# Reading the interface between a minibinder and an mRNA interferase

The starting design is a 91-residue minibinder that rests three β-strands against a bacterial mRNA interferase. All structures and binding outcomes here are computed predictions, not measurements.

Target sequence: MRRGEVWLINLDPTIGAEIKKTRPAVIVNDDAIGILPLKVIVPITEWKDRYAVAPWMVRLEPDAENGLDKPSAADAFQVRSVAQERFAQRLGKLADTAMQEITRALAVVLSIEL

Starting binder sequence: DKNERITEVYSFALEYDGGKVINVYIVFFGDDIFVMVYEDDELADLLSMDPENDNNYLSKSEARFAARSVSEELGISYDDLYEGFKEYVPQ

Modelled complex:
């Protein structure tokens, strides 16, 4: 599991829930801390045109390397730390340009000056 | 610059339709107000408004507009939504 990889992740709010729902998400933590049993992720959802107004929503086009099957949105407002056992399946990896856009979106959410 | 940052976030939860729960976030960002609605950790609605004031609170008209917009998009009671937004309108 490395920064920029897209995975299906179980994001159920409680352990032991009978409904197991997986969502795509991208790993955003630095690889140097990737040995920890936690990963920092940004969830990915289907793109809708109305999302373009929010500076923390990043449009992702499907391509051969990222494993997305439709236009999608990285929702940096939902950034969170998740346990590594929540990771179900690797879908692919985002391009460096997409990761740069997500980094700028995170800076907005986290009040970081770039 | 300074206008490109989040200055306040409010939230409320609302139960509807026999136990479904949404979480509503009201985000003040520069010269914009965003309302984001999540159901089961999925974004269900997003809208923006130009703020009437520069005080990090909703005006009554903004609370009504947000409640109407979310009600129309998701089919949730306007009155129930407005009660949530009204908490962030100064008295």
């Amino acid at each position: 599991m490395r920064r920029g990889e897209v995975w299906l992740i179980n994001l159920d709010p409680t352990i032991g829930a009978e409904i197991k729902k997986t969502r795509p998400a991208v790993i955003v933590n630095d690889d140097a801390i990737g040995i920890l049993p936690l990963k920092v992720i940004v969830p990915i959802t289907e793109w809708k045109d109305r999302y373009a107004v929010a500076p923390w929503m990043v449009r992702l086009e499907p391509d051969a390397e990222n494993g997305l099957d439709k236009p999608s949105a990285a929702d940096a407002f939902q950034v969170r730390s998740v346990a590594q056992e929540r990771f179900a399946q690797r879908l692919g990896k985002l391009a460096d340009t997409a990761m740069q856009e997500i980094t700028r979106a995170l800076a907005v959410v986290l009040s970081i000056e770039l | 610059d300074k206008n490109e940052r989040i200055t306040e976030v409010y939230s409320f939860a609302l139960e509807y339709d026999g136990g479904k729960v949404i979480n509503v976030y009201i985000v003040f960002f520069g010269d914009d107000i965003f309302v984001m609605v999540y159901e089961d950790d999925e974004l269900a609605d997003l809208l923006s408004m130009d703020p009437e004031n520069d005080n990090n609170y909703l005006s009554k008209s903004e609370a009504r507009f947000a409640a109407r917009s979310v009600s129309e998009e998701l089919g949730i009671s306007y009155d129930d939504l407005y009660e949530g937004f009204k908490e962030y309108v100064p008295q």

The binder's second and third strands cover a hydrophobic patch around target P55, W56 and F77. Its fourth strand lies against target Y51 and M57, while binder D45 and E73 form salt bridges with target R50. Each candidate is compared with the reference, the best design up to that point.

## L43I

Binder L43, on the fourth strand, rests against target Y51 and M57. Would you expect L43I to help this binder engage the target?

Yes, it is predicted to help, and this candidate becomes the reference. I43 keeps both partners, although binder Y25 loses touch with target F77. The contacts do not explain the gain, but isoleucine's β-branched shape may suit the strand better.

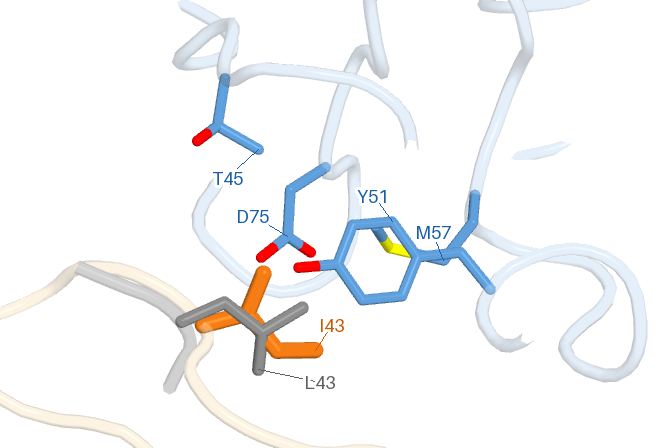
L43I beside target T45, Y51, M57 and D75, with the old side chain gray, the new one orange and target residues blue. Here and below, any dashes link polar atoms that lie close in one sampled model; the text goes by what most predictions agree on, which may be fewer bonds.

## F34D, D40V and I43L

Binder F34, on the third strand, covers target V53, A54, P55 and W56. Binder loop residue D40 grazes target R23, and I43 meets target Y51 and M57. What is your verdict on F34D, D40V and I43L: tighter, looser or the same?

Far looser, by prediction, so the reference stands. No reliable bound arrangement emerges. Placing a charged aspartate on a hydrophobic patch is a likely cause, though the three effects cannot be separated.

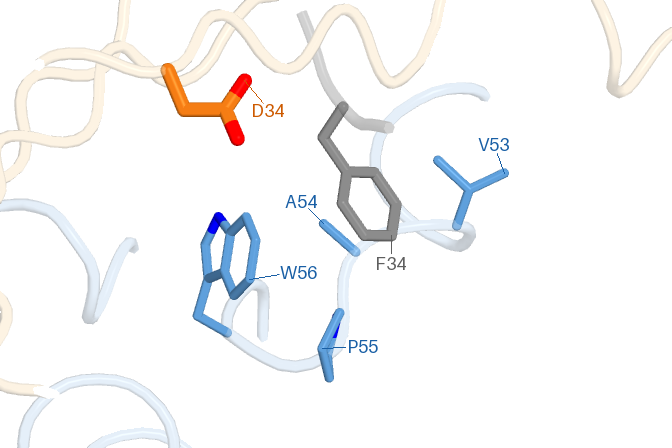
F34D, overlaid on the reference's pose, with target V53, A54, P55 and W56.

## Y38R

On the third strand, binder Y38 hydrogen-bonds to target D75 and lies against target Q78. What does Y38R do to affinity?

It lowers predicted affinity sharply and is dropped. The binder no longer docks convincingly. Arginine might seem a natural partner for aspartate, but this site probably depends on the flat ring and precisely held hydroxyl of tyrosine.

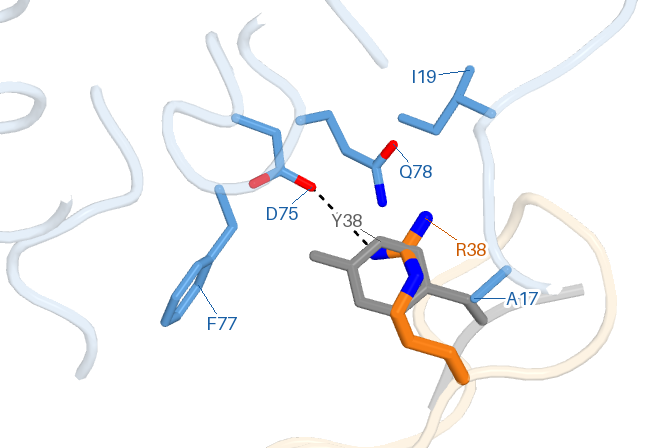
Y38R among target A17, I19, D75, F77 and Q78.

## D45H

Binder D45, on the fourth strand, pairs its negative charge with target R50. Frankly, is D45H bad news for binding?

Yes, predicted binding suffers badly, and the reference keeps D45. The complex cannot be modelled with confidence. Histidine is mostly uncharged at neutral pH, so it presumably cannot sustain the salt bridge.

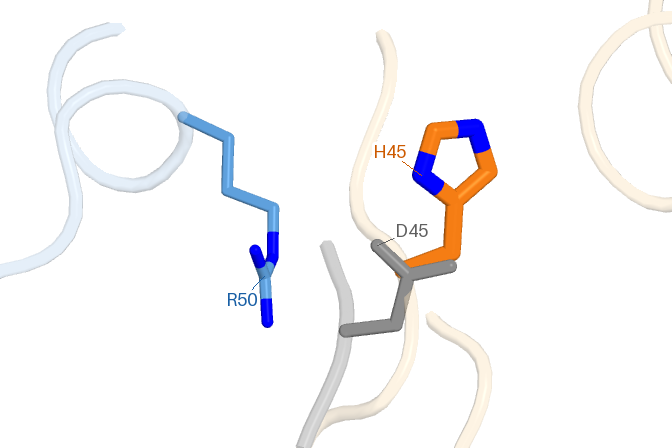
D45H next to target R50.

## F34I and M36N

Binder F34 spans target V53 through W56, and its strand neighbor M36 touches target W56 and F77. What is your call on F34I with M36N: keep, cut or indifferent?

Cut, because computed binding is far worse, with no clear placement on the target. Both side chains shrink and one turns polar, which may leave the patch poorly covered. This candidate alone cannot show which mutation matters more.

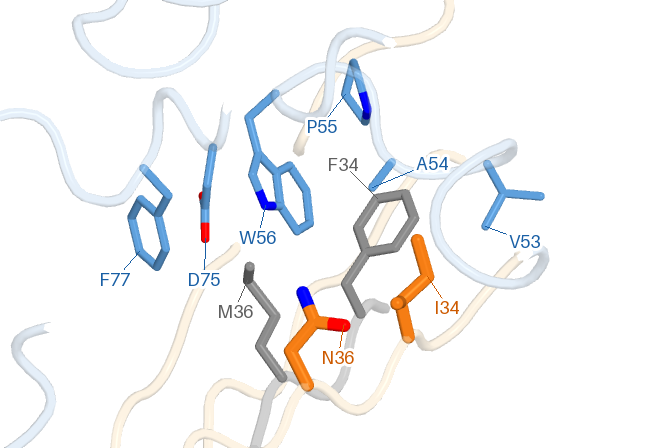
F34I and M36N with target V53, A54, P55, W56, D75 and F77.

## F29Y and L46M

Binder F29, on the second strand, sits against target P55, W56 and V108. On the fourth, L46 meets target Y51 and A54. Would you expect F29Y and L46M to loosen the binder's hold?

No, the predicted hold tightens, and both mutations enter the reference. Each new residue keeps its predecessor's partners. Elsewhere, binder Y25 regains target F77 as M36 loses it, and binder S48 and E73 lose packing against target V53 and R50, respectively.

These shifts offer no clear explanation. Tyrosine preserves the ring and flexible methionine may fit more comfortably, but neither can be credited alone.

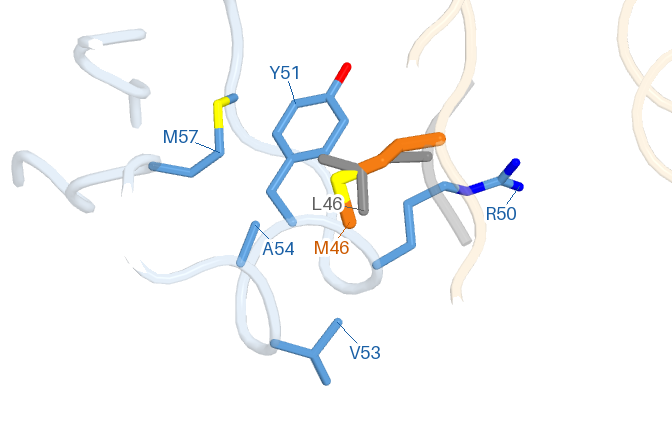
L46M beside target R50, Y51, V53, A54 and M57.

## F34I, A44I and Y57A

Binder F34 still covers target V53 through W56. Neither A44, on the binder's fourth strand, nor its loop residue Y57 touches the target consistently. Would you expect F34I, A44I and Y57A to help engagement?

Yes, modelled engagement improves, and all three join the reference. I34 gives up target P55 but keeps the other partners, I44 makes a backbone hydrogen bond to target R50, and A57 remains without a steady partner. Binder I6, M36 and M46 pick up target V108, F77 and V53, respectively.

Two strand-favoring isoleucines may help the sheet settle against the target. F34I is evidently acceptable here, which casts suspicion on M36N in the earlier pair, although the surrounding sequences differ.

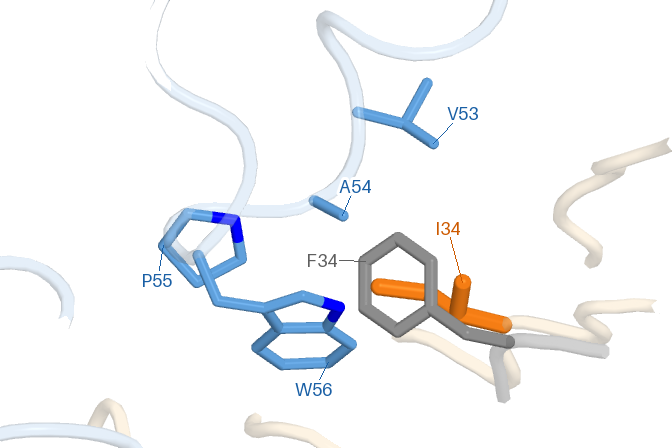
F34I with target V53, A54, P55 and W56.

## P51A

Binder P51 lies in a loop and has no lasting contact with the target. Does P51A make binding tighter, looser or the same?

Looser, according to the prediction, so proline stays. A51 has no steady partner either, yet binder D40 loses its salt bridge to target K21, and binder E42 and I43 lose packing against target T45 and M57, respectively. Proline's rigidity may help position the preceding strand.

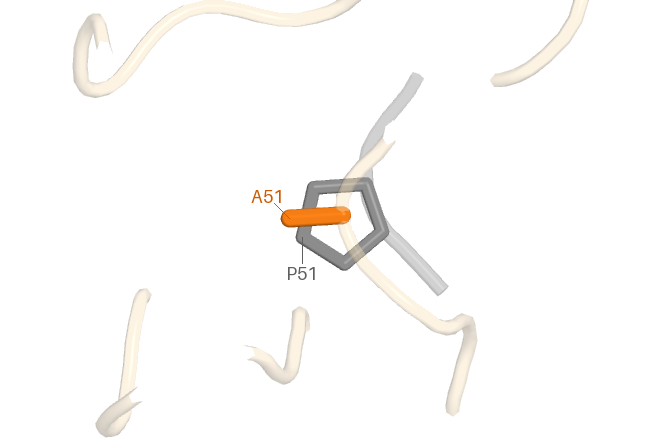
P51A, with no target residue near enough to be drawn.

## A13D, M36Q and N56D

Binder M36 leans on target W56 and F77, while binder A13, on the first strand, and N56, in a loop, lack regular target partners. What do A13D, M36Q and N56D do to affinity?

Nothing meaningful: predicted affinity holds steady, and the reference is unchanged. Q36 keeps both contacts and adds a hydrogen bond to target W56. However, binder D41 loses its backbone hydrogen bond to target R23, and I43 parts from target M57. These changes may cancel out or simply be small.

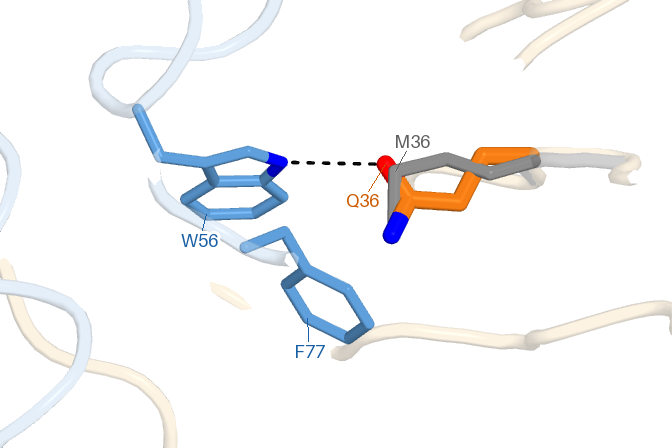
M36Q against target W56 and F77.

## Y29V and D40W

Binder Y29 contacts target P55, W56 and V108, and D40 forms a salt bridge with target K21. Are Y29V and D40W bad news for binding?

Yes, predicted binding suffers greatly, and both are discarded. No trustworthy complex appears. Valine may be too short to replace the ring, while tryptophan trades a paired charge for bulk. Either or both could be responsible.

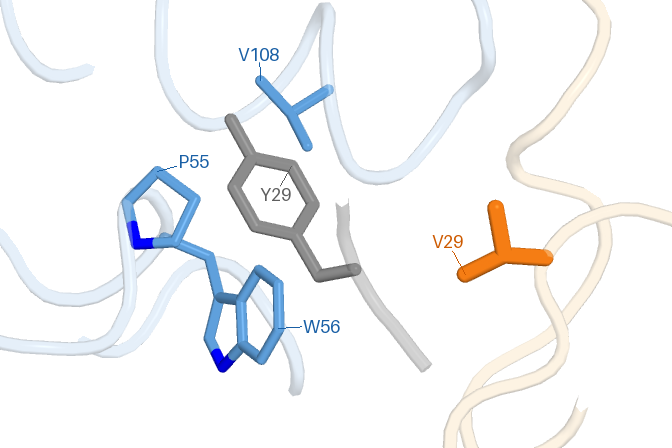
Y29V, overlaid on the reference's pose, with target P55, W56 and V108.

## M36Q

Binder M36 lies against the rings of target W56 and F77. What is your call on M36Q alone: keep, cut or indifferent?

Indifferent, since computed binding is flat, and methionine stays. Glutamine again touches both rings and hydrogen-bonds to target W56. That bond may just repay the cost of removing water from the amide. Glutamine also has roughly methionine's reach, which the asparagine tried earlier lacks.

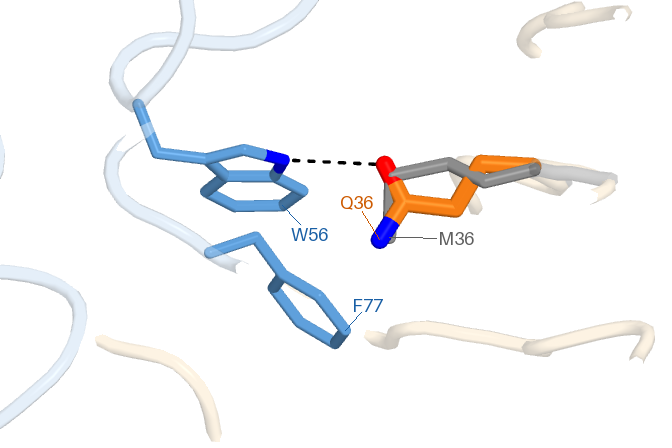
M36Q beside target W56 and F77.

## Y29Q, S48E and E73D

Binder Y29 covers target P55, W56 and V108. S48, on the binder's fourth strand, touches target V53, and its helix residue E73 pairs with target R50. Would you expect Y29Q, S48E and E73D to loosen the hold?

Yes, the predicted hold is much looser, so none is kept. E48 and D73 preserve their interactions, but Q29 no longer reaches target V108, and binder E42 loses packing against target T45. Losing the ring at binder position 29 is a plausible cause, consistent with the Y29V candidate, though neither isolates it.

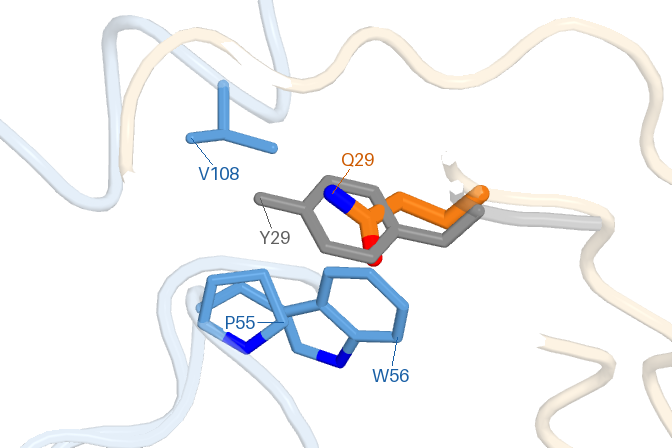
Y29Q near target P55, W56 and V108.

## Y25F and S59T

Binder Y25, on the second strand, rests on target F77, while binder loop residue S59 has no steady target contact. Should Y25F and S59T help the binder engage?

No, predicted engagement seems unaffected, and the reference stands. F25 still meets target F77, T59 gains no partner, and binder D41 loses its backbone bond to target R23. The ring at position 25 appears sufficient without its hydroxyl.

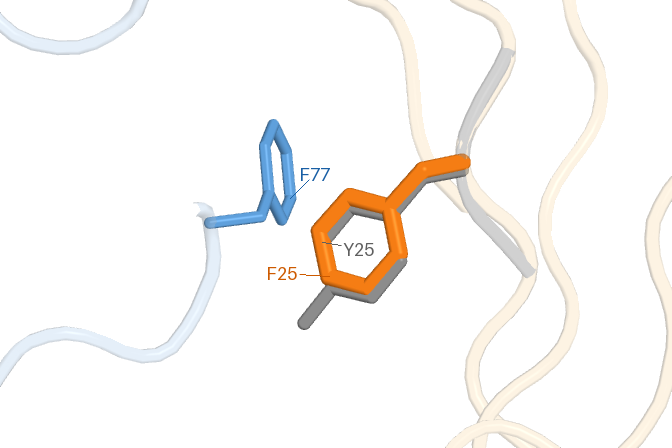
Y25F next to target F77.

## Y25F, M36W and E42H

Binder Y25 and M36 share target F77, and M36 also touches target W56. Binder E42, on the fourth strand, lies against target R23 and hydrogen-bonds to target T45. What is your verdict on Y25F, M36W and E42H: tighter, looser or the same?

Much looser in the prediction, with no dependable docking, so the candidate is set aside. Since Y25F was tolerated before, the likelier causes are crowding by tryptophan or loss of the glutamate's interactions.

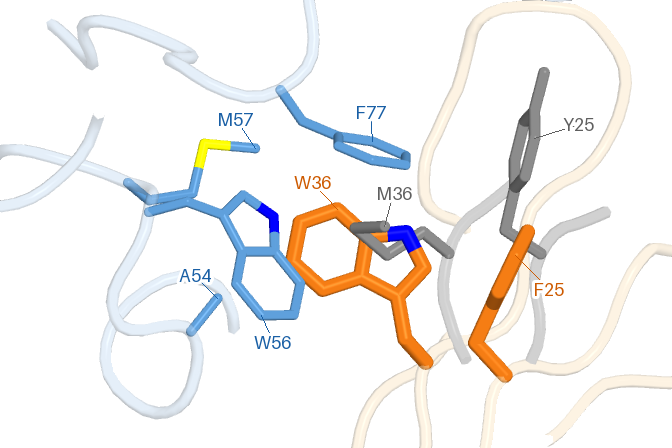
M36W and Y25F with target A54, W56, M57 and F77.

## S48G and K60E

Binder S48 touches target V53, and K60, in the binder's helix, makes no consistent target contact. What do S48G and K60E do to affinity?

Predicted affinity stays about level, and the reference is retained. G48 only brushes target V53, E60 finds no steady partner, and binder D41 loses its backbone bond to target R23. The serine contact probably contributes little.

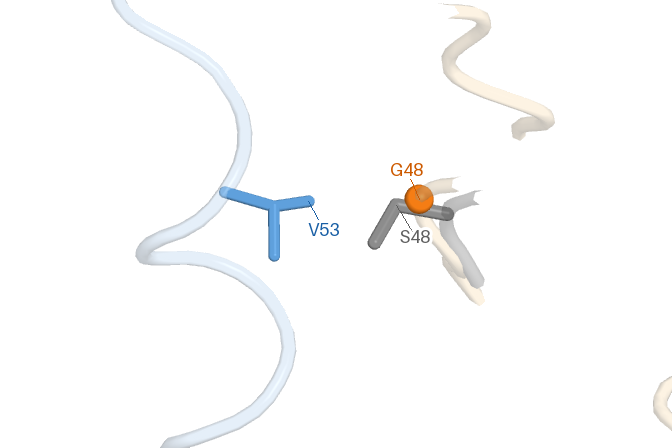
S48G beside target V53.

## V27I, Y38K and E42Y

Binder V27, on the second strand, touches target W56. Binder Y38 hydrogen-bonds to target D75 and contacts target F77 and Q78, while E42 engages target R23 and T45. Do V27I, Y38K and E42Y spell bad news for binding?

Yes, predicted binding falls steeply, and the reference stays. The binder's placement becomes uncertain. As with Y38R, a flexible positive side chain may be a poor substitute for tyrosine, though the other two mutations could also contribute.

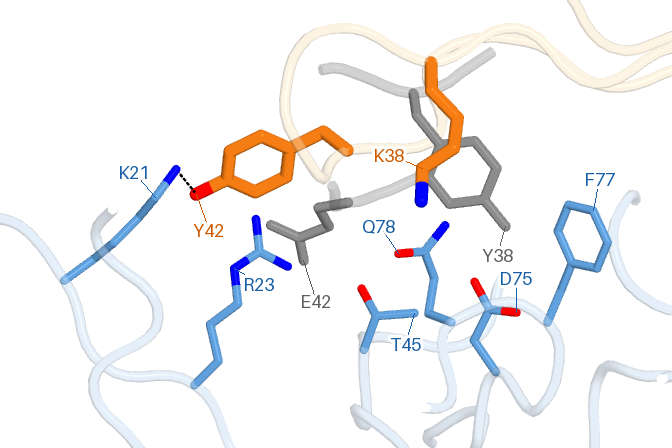
E42Y and Y38K among target K21, R23, T45, D75, F77 and Q78.

## The resulting design and what the target favors

The best design is the reference established by F34I, A44I and Y57A, which also carries L43I, F29Y and L46M. It is predicted to bind far better than the starting design, and its interface is modelled with confidence.

Final binder sequence: DKNERITEVYSFALEYDGGKVINVYIVFYGDDIIVMVYEDDEIIDMLSMDPENDNNALSKSEARFAARSVSEELGISYDDLYEGFKEYVPQ

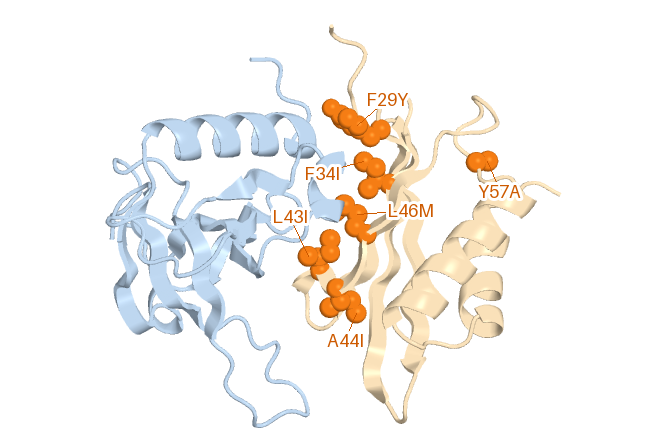
The whole final complex, with the target pale blue, the binder pale orange and side chains that differ from the start as orange spheres.

The predictions favor closely fitted hydrophobic cover around target W56 and F77. On the binder, that means rings at 25 and 29, aliphatic side chains at 6, 27 and 34, and methionine or the similarly long glutamine at 36. Along the fourth strand, they favor designs with I43 and M46 against target Y51 and M57, and with I44 offering its backbone to target R50.

Around this core, the favored design matches the target's polar groups. Binder Y38 hydrogen-bonds to target D75, and binder E42 to target T45. Acidic binder residues meet the positive charges: D45 and E73 pair with target R50, D40 with target K21, and D41 with target R80.

Single mutations argue most directly against arginine at binder position 38, histidine in place of D45, and alanine in place of P51, even though that proline has no steady target contact. Combined mutations suggest, less certainly, avoiding a negative charge at 34, a short polar or very bulky residue at 36, and the loss of the ring at 29 or the acids at 40 and 42.